# Fitting a nanobody to a plasmid stabilization protein

The site on this plasmid stabilization protein from Oscillatoriales poses a mixed chemical problem. Aromatic and aliphatic side chains lie among arginines and acidic loop residues, so a binder must cover greasy surface while accommodating nearby charges. All structures and binding effects here are inferred by computation, and none has been observed experimentally.

Target sequence: MSRYTITPAAKKDIKEIKDFIVSNNQEAARIFIAELTQKFQTLTAFPEMGRLWDELVPPLRSFPIGRYLIFYRPVNNGIQIMRVFSGYRDLDAIFSERNDT

Starting nanobody: QVQLVESGGGLVQTGGSLRLSCAASGRTSSFLLMGWFRQAPGKEREFVSSIFLDEGETFYANSVKGRFTISRDNAKNTVYLQMNSLKAEDTAVYYCAALDLYSAMLSGRRGFAYWGQGTQVTVSS

Structure prediction before any mutation:
């Protein structure tokens, strides 16, 4: 029976995102958790869906979901969720650095 | 204009140690992952180690586990590779590489977006 596990780092990522959303909208936070959990189950069933990143050992894959990016790796009995990043949380910093000449 | 500059390579005897450094400069705030690759003469470039910069999760090739340790100093935008118990097989040019959020989200790019010029490590008996 395939399963997913979540690393301590990924749990922290998820909590930080959830806490940010809750500060603005508790319903949106509930929806975020539900959508993320559903995607973890989908990736567990289809571990090769995510894009393979370089020849890292062990293989690391990523899959976007909305404004977030899930990093995970296949393991013997499923997948391990390694990190969850906000895809846009650092774009303002990138553009601010680009405005420096 | 991002630059990665490796240092700390050199000649060392079997069983010895070296510490490599990779200093990142320019627009680095979006970096998610930095790592080390190596290429021996006549061989393909191979993964050595990598680290997620904000939480510090690390990965190692099986050939270096227990001997090499990757670490980072985010205040200095620098990643280190401590190489202990060096073997002749570790002789290679070592490259620093970085993956940023922008490249990861575009999905059309494969592999790491930024690379250093490399530093030579030679292990002799």
């Amino acid at each position: 029976m395939s399963r997913y596990t979540i690393t301590p780092a990924a749990k922290k990522d998820i909590k930080e995102i959830k806490d940010f959303i809750v500060s603005n909208n508790q319903e949106a936070a509930r929806i975020f958790i539900a959508e993320l959990t559903q995607k973890f189950q989908t990736l567990t069933a289809f571990p090769e869906m995510g894009r393979l990143w370089d020849e890292l050992v062990p293989p690391l894959r990523s899959f976007p979901i909305g404004r977030y990016l899930i990093f995970y790796r296949p393991v013997n009995n499923g997948i391990q969720i390694m990190r969850v990043f906000s895809g846009y949380r650092d774009l303002d910093a990138i553009f601010s650095e680009r405005n420096d000449t | 204009q991002v630059q990665l500059v490796e240092s700390g390579g050199g000649l060392v005897q079997t069983g010895g140690s070296l510490r490599l450094s990779c200093a990142a400069s320019g627009r680095t705030s979006s970096f998610l992952l930095m790592g080390w690759f190596r290429q021996a003469p006549g061989k393909e470039r191979e993964f050595v180690s990598s680290i997620f910069l904000d939480e510090g999760e690390t990965f190692y090739a099986n050939s270096v586990k227990g001997r090499f340790t990757i670490s980072r100093d985010n205040a200095k935008n620098t990643v280190y590779l401590q190489m202990n118990s060096l073997k002749a097989e570790d002789t290679a040019v070592y490259y620093c590489a970085a993956l940023d959020l922008y490249s990861a989200m575009l999905s059309g790019r494969r592999g790491f977006a930024y690379w250093g010029q490399g530093t030579q490590v030679t292990v002799s008996s």

Numbering is sequential along each chain and follows no antibody scheme. Each candidate is built on and compared with the reference, the best design so far.

## Asparagine in place of Phe112

The binder's Phe112, in CDR3, rests against the target's Asp54 and Leu56. The change is predicted to diminish binding, and no reliable pose emerges. A small amide probably cannot replace the ring's nonpolar cover.

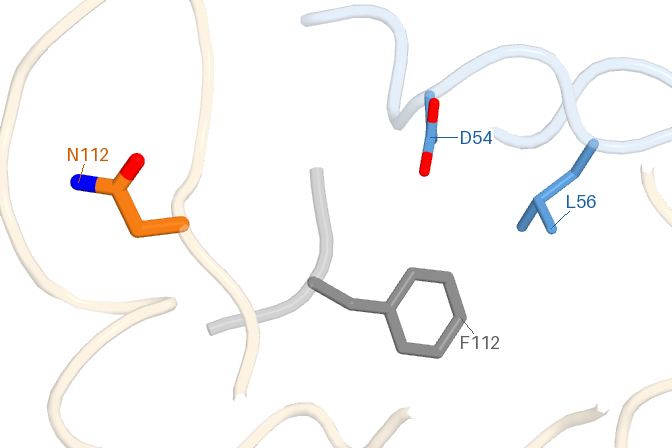
Asparagine in place of Phe112, overlaid on the earlier pose near target Asp54 and Leu56, with the old side chain gray, the new orange and target residues blue. Throughout, dashed lines are the polar contacts of just the one model drawn; only those that persist from model to model count as bonds in the text.

## Histidine in place of Phe59

In CDR2, Phe59 lies against the target's Pro58. This candidate ranks worse and has no dependable placement. Histidine keeps a ring but may be too polar for the proline's hydrocarbon surface.

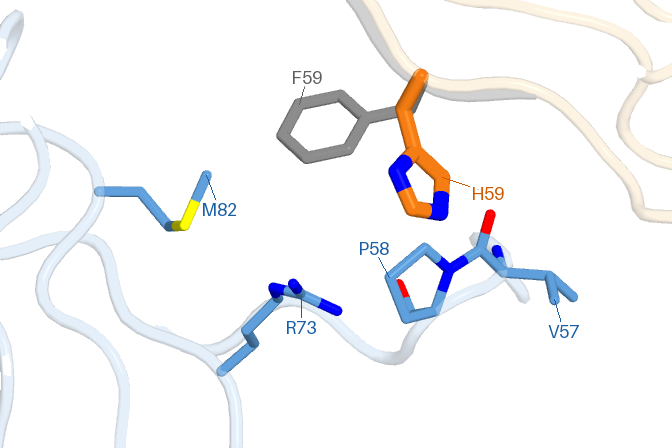
Histidine in place of Phe59, overlaid on the earlier pose near target Val57, Pro58 and Met82.

## Leucine in place of Glu57, isoleucine in place of Ala104

Glu57 in CDR2 grazes the target's Met82, while Ala104 in CDR3 meets the target's Trp53. Together the changes are predicted to diminish binding. The pose is uncertain, leaving lost charge and added bulk as inseparable explanations.

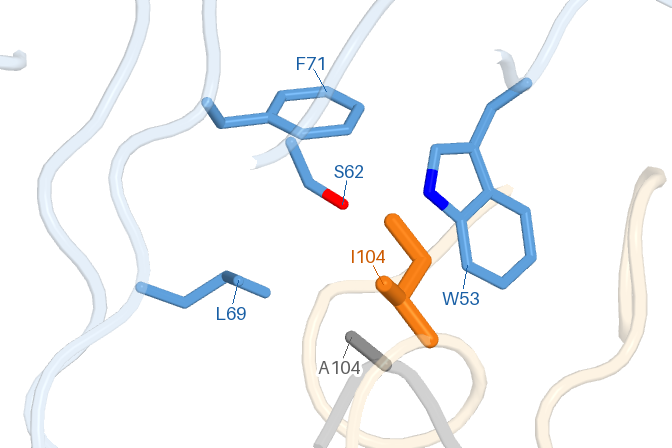
Isoleucine in place of Ala104, with target Trp53, Ser62, Leu69 and Phe71.

## Aspartate in place of Glu55

The binder's Glu55, in CDR2, only brushes the target's Ala9. Shortening it ranks worse, with no trustworthy pose. So faint a contact does not explain the result.

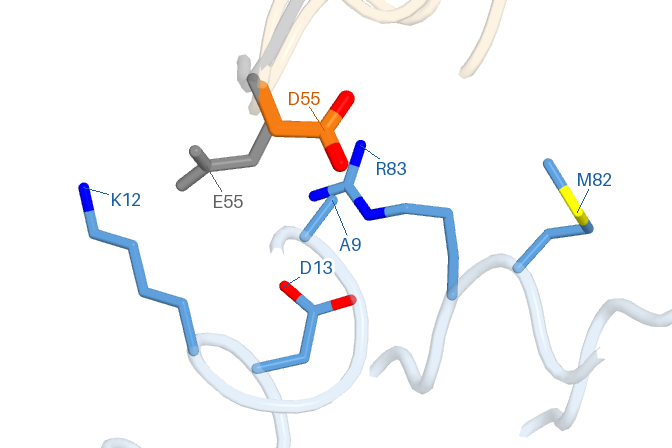
Aspartate in place of Glu55, overlaid on the earlier pose near target Ala9, Lys12 and Arg83.

## Glycine in place of Phe59

This change strips away the ring that covers the target's Pro58. Binding is predicted to diminish, and the complex cannot be placed with confidence. As with histidine, lost nonpolar contact is a plausible cause.

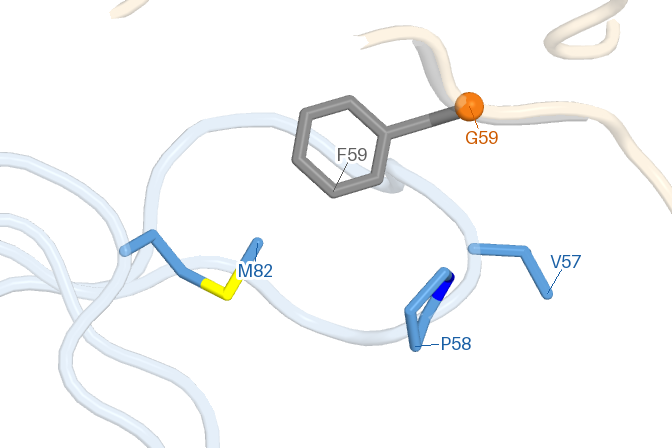
Glycine in place of Phe59, overlaid on the earlier pose near target Val57, Pro58 and Met82.

## Proline in place of Ser107, leucine in place of Gly111

Within CDR3, Ser107 has no consistent partner and Gly111 skims the target's Trp53 and Asp54. The pair ranks worse and yields no reliable pose. Either change could restrict the shapes the loop can adopt.

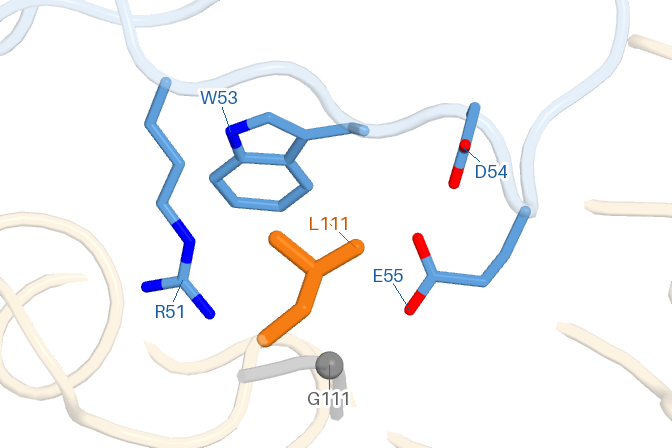
Leucine in place of Gly111, with target Arg51, Trp53, Asp54 and Glu55.

## Alanine in place of Asp54, glycine in place of Glu55

The binder's Asp54 forms a salt bridge with the target's Arg83, and its neighbor Glu55 grazes the target's Ala9. This candidate is predicted to boost binding and becomes the reference.

Ala54 makes a backbone hydrogen bond to Arg83, which Gly55 lightly touches. The pose shifts, bringing framework Phe37 and Phe47 onto the target's Glu55 and the binder's Leu101 onto the target's Leu69. The binder's Ala104 and Met105 lose contact with target Trp53 and Gly87, respectively. A trimmer CDR2 may let the nanobody seat better, though neither change can be credited alone.

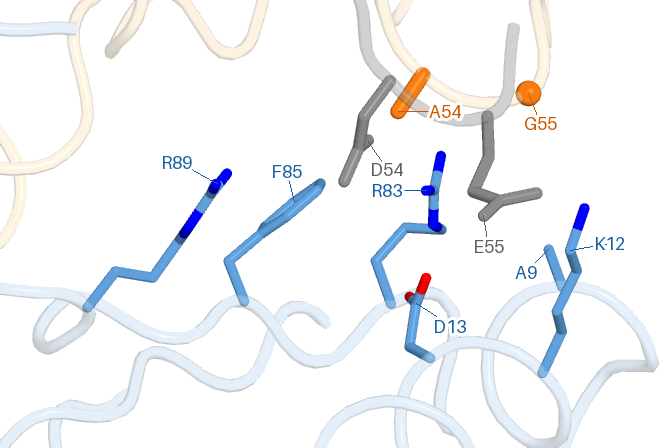
Alanine in place of Asp54 and glycine in place of Glu55, with target Ala9, Arg83 and Phe85.

## Phenylalanine in place of Leu101

Leu101 in CDR3 now sits against the target's Leu69 and Gly87. The change ranks better and is carried forward. Phe101 keeps both partners and adds Tyr68, Phe85 and Ser86, while the binder's Met105 reaches the target's Pro64. The broad ring probably covers this patch more fully than leucine.

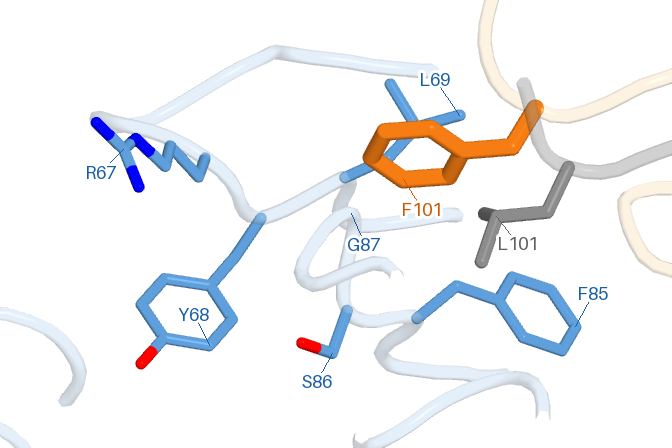
Phenylalanine in place of Leu101, with target Tyr68, Leu69, Phe85, Ser86 and Gly87.

## Aspartate in place of Arg27, threonine in place of Phe101

Arg27 in CDR1 has no lasting contact, whereas Phe101 spans the target's Leu69 and Phe85 patch. The candidate ranks worse. Asp27 finds no partner, and Thr101 merely brushes Gly87. The shifted pose gains contacts with target Met82 and Leu91 but loses the one with Pro64. Removing the ring is the likelier cause, although it is not isolated.

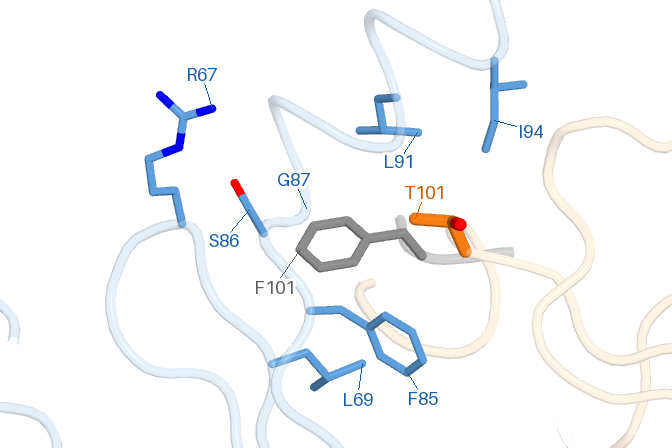
Threonine in place of Phe101, with target Leu69, Phe85, Gly87 and Leu91.

## Valine in place of Phe52

Phe52 in CDR2 leans on the target's Arg83 and Phe85. Valine is predicted to diminish binding sharply, and no credible pose remains. It is probably too short to bridge the arginine and the aromatic ring.

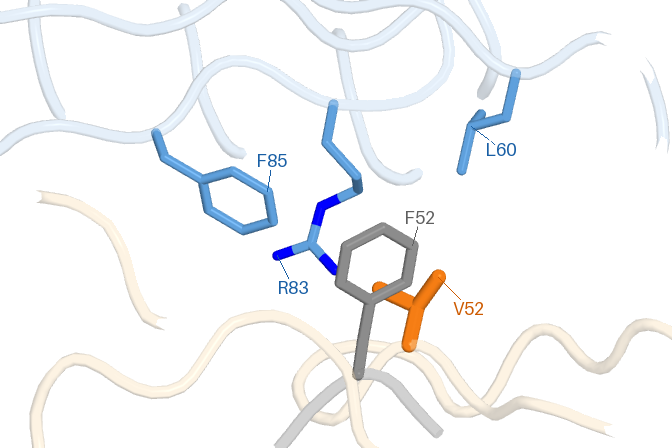
Valine in place of Phe52, with target Leu60, Arg83 and Phe85.

## Threonine in place of Ser103

Ser103 in CDR3 makes glancing contact with the target's Arg51. This candidate ranks worse. Thr103 comes no nearer to a real interaction, and the binder's Arg109 loses its backbone hydrogen bond to Arg51. The extra methyl may disturb the loop while offering the arginine nothing.

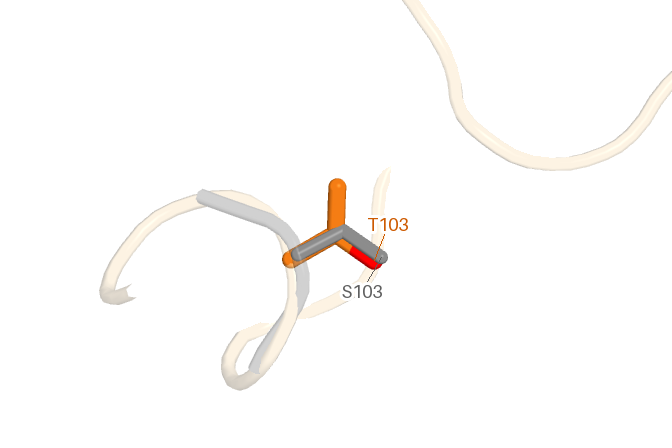
Threonine in place of Ser103, with no target residue near enough to draw.

## Arginine in place of Tyr102, lysine in place of Arg110

In CDR3, Tyr102 grazes the target's Gly87, and Arg110 forms a salt bridge with the target's Asp54. Predicted binding is essentially unchanged, so the reference stays. Arg102 has no stable partner, Lys110 only brushes Arg51, and the binder's Glu57 settles against Arg83. The lost bridge may be dispensable, or its loss may be offset.

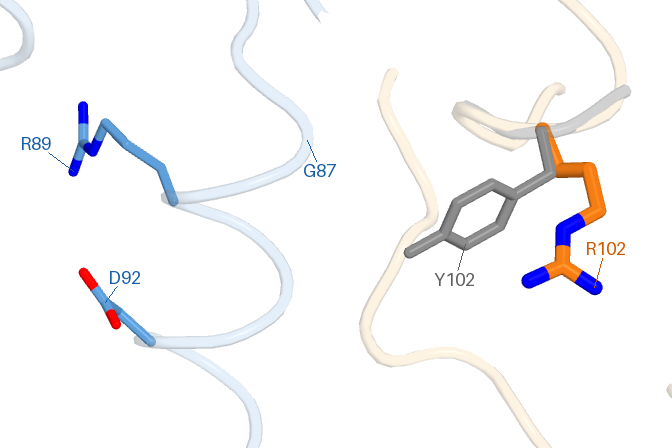
Arginine in place of Tyr102, with target Gly87, Arg89 and Asp92.

## Glycine in place of Ala54, isoleucine in place of Phe59

Ala54 holds the target's Arg83 through a backbone hydrogen bond, and Phe59 covers the target's Pro58. The candidate ranks about level and is not kept.

Both new residues make only light contact. In the shifted pose, the binder's Leu53 and Gly55 form backbone hydrogen bonds to Arg83, and its Glu57 pairs with the target's Arg73. These gains may compensate, and isoleucine retains nonpolar bulk that histidine and glycine lack.

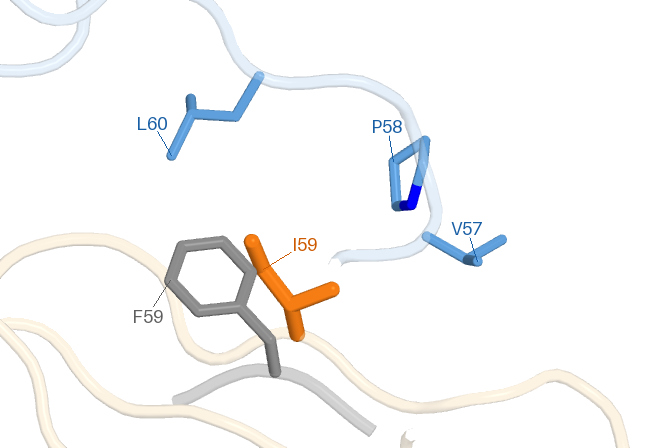
Isoleucine in place of Phe59, with target Val57, Pro58 and Leu60.

## Tyrosine in place of Phe101

This change adds a hydroxyl to the ring lying on the target's Tyr68, Leu69 and Phe85 through Gly87. It is predicted to diminish binding.

Tyr101 hydrogen bonds to the target's Arg67 backbone and keeps Ser86 and Gly87, but leaves Tyr68, Leu69 and Phe85. The binder's Leu33 also replaces Phe47 against the target's Leu56. Satisfying the hydroxyl seems to cost more in nonpolar contact than it returns.

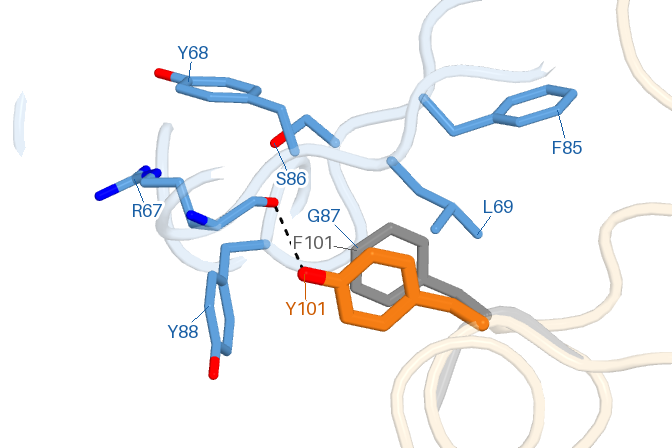
Tyrosine in place of Phe101, with target Arg67, Leu69, Phe85, Ser86 and Gly87.

## Methionine in place of Phe52, arginine in place of Leu106

Phe52 contacts the target's Arg83 and Phe85, while Leu106 in CDR3 makes a backbone hydrogen bond to the target's Arg51. The pair ranks far worse. The pose moves, Met52 keeps only Arg83, and Arg106 just skims Arg51. Lost aromatic contact and repulsion between arginines could both contribute.

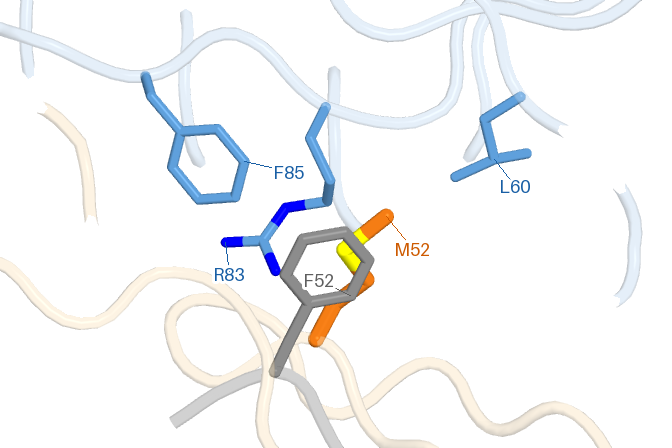
Methionine in place of Phe52, with target Leu60, Arg83 and Phe85.

## Tyrosine in place of Leu32, tryptophan in place of Arg110

Leu32 in CDR1 nestles against the target's Phe71 and Phe85, and Arg110 pairs with the target's Asp54. Binding is predicted to diminish greatly, with no dependable pose. Crowding by either large ring is possible, but their effects cannot be separated.

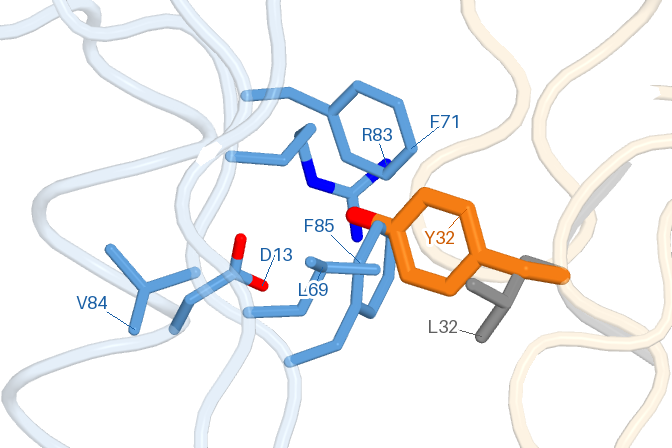
Tyrosine in place of Leu32, overlaid on the earlier pose near target Phe71, Arg83 and Phe85.

## Aspartate in place of Ser103

Ser103 still sits at the edge of contact with the target's Arg51. Aspartate is predicted to boost binding, and this candidate becomes the reference.

Asp103 engages Arg51 through both a salt bridge and a backbone hydrogen bond, and the binder's Phe59 gains the target's Met82. The carboxylate supplies a charge that serine and threonine lack, which may also ease the new close approach of the binder's Arg109 to Arg51.

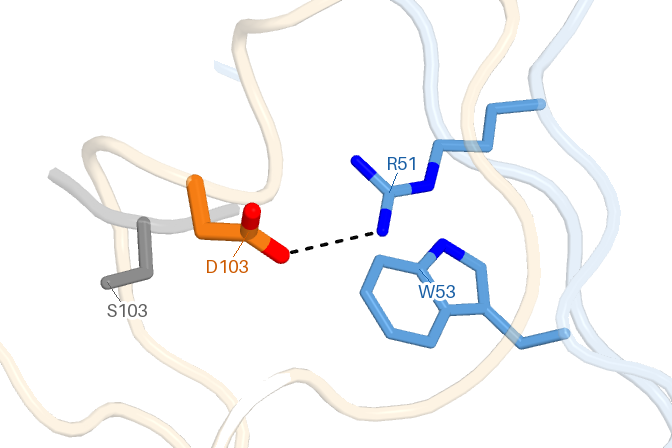
Aspartate in place of Ser103, with target Arg51 and Trp53.

## Phenylalanine in place of Thr28, tyrosine in place of Phe52

Thr28 in CDR1 has no persistent contact, and Phe52 lies against the target's Arg83 and Phe85. This candidate ranks much worse. Phe28 finds no partner, while Tyr52 keeps Phe85 but trades Arg83 for Phe71. The pose shifts, and Phe59 loses the target's Met82. The hydroxyl may displace the ring, though a role for Phe28 cannot be excluded.

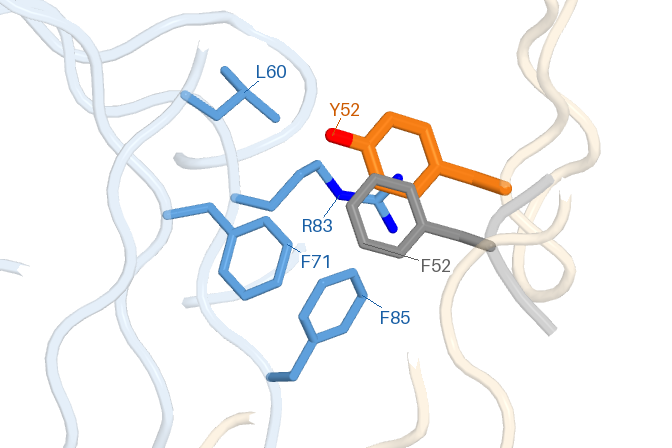
Tyrosine in place of Phe52, with target Leu60, Phe71, Arg83 and Phe85.

## The resulting design and the target's preferences

The best design carries Ala54, Gly55, Phe101 and Asp103. It ranks far better than the start, and its interface is predicted with confidence.

Final nanobody: QVQLVESGGGLVQTGGSLRLSCAASGRTSSFLLMGWFRQAPGKEREFVSSIFLAGGETFYANSVKGRFTISRDNAKNTVYLQMNSLKAEDTAVYYCAALDFYDAMLSGRRGFAYWGQGTQVTVSS

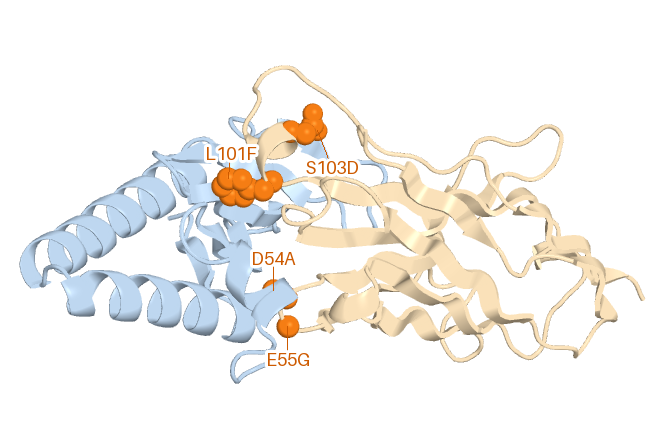
The final complex, with the target pale blue, the binder pale orange and side chains that differ from the start as orange spheres.

The predictions favor a nonpolar core with phenylalanine at binder position 52, against target Arg83 and Phe85, and at 101, against Leu69 and Phe85 through Gly87. They also favor keeping Phe112 on target Trp53 and Leu56, and nonpolar bulk at 59 beside Pro58. The binder's Leu32 and Leu99 cover target Phe71, although neither is tested alone.

Around that core, the predictions favor aspartate at binder position 103 to meet target Arg51, and small residues at 54 and 55 together. This leaves target Arg83 with a backbone hydrogen bond and a salt bridge from the binder's Glu57. Changes to avoid are those that shrink the core rings or make them more polar, and probably those that crowd position 32 or constrain CDR3. A new polar bond is not expected to help if it pulls a ring off the nonpolar surface.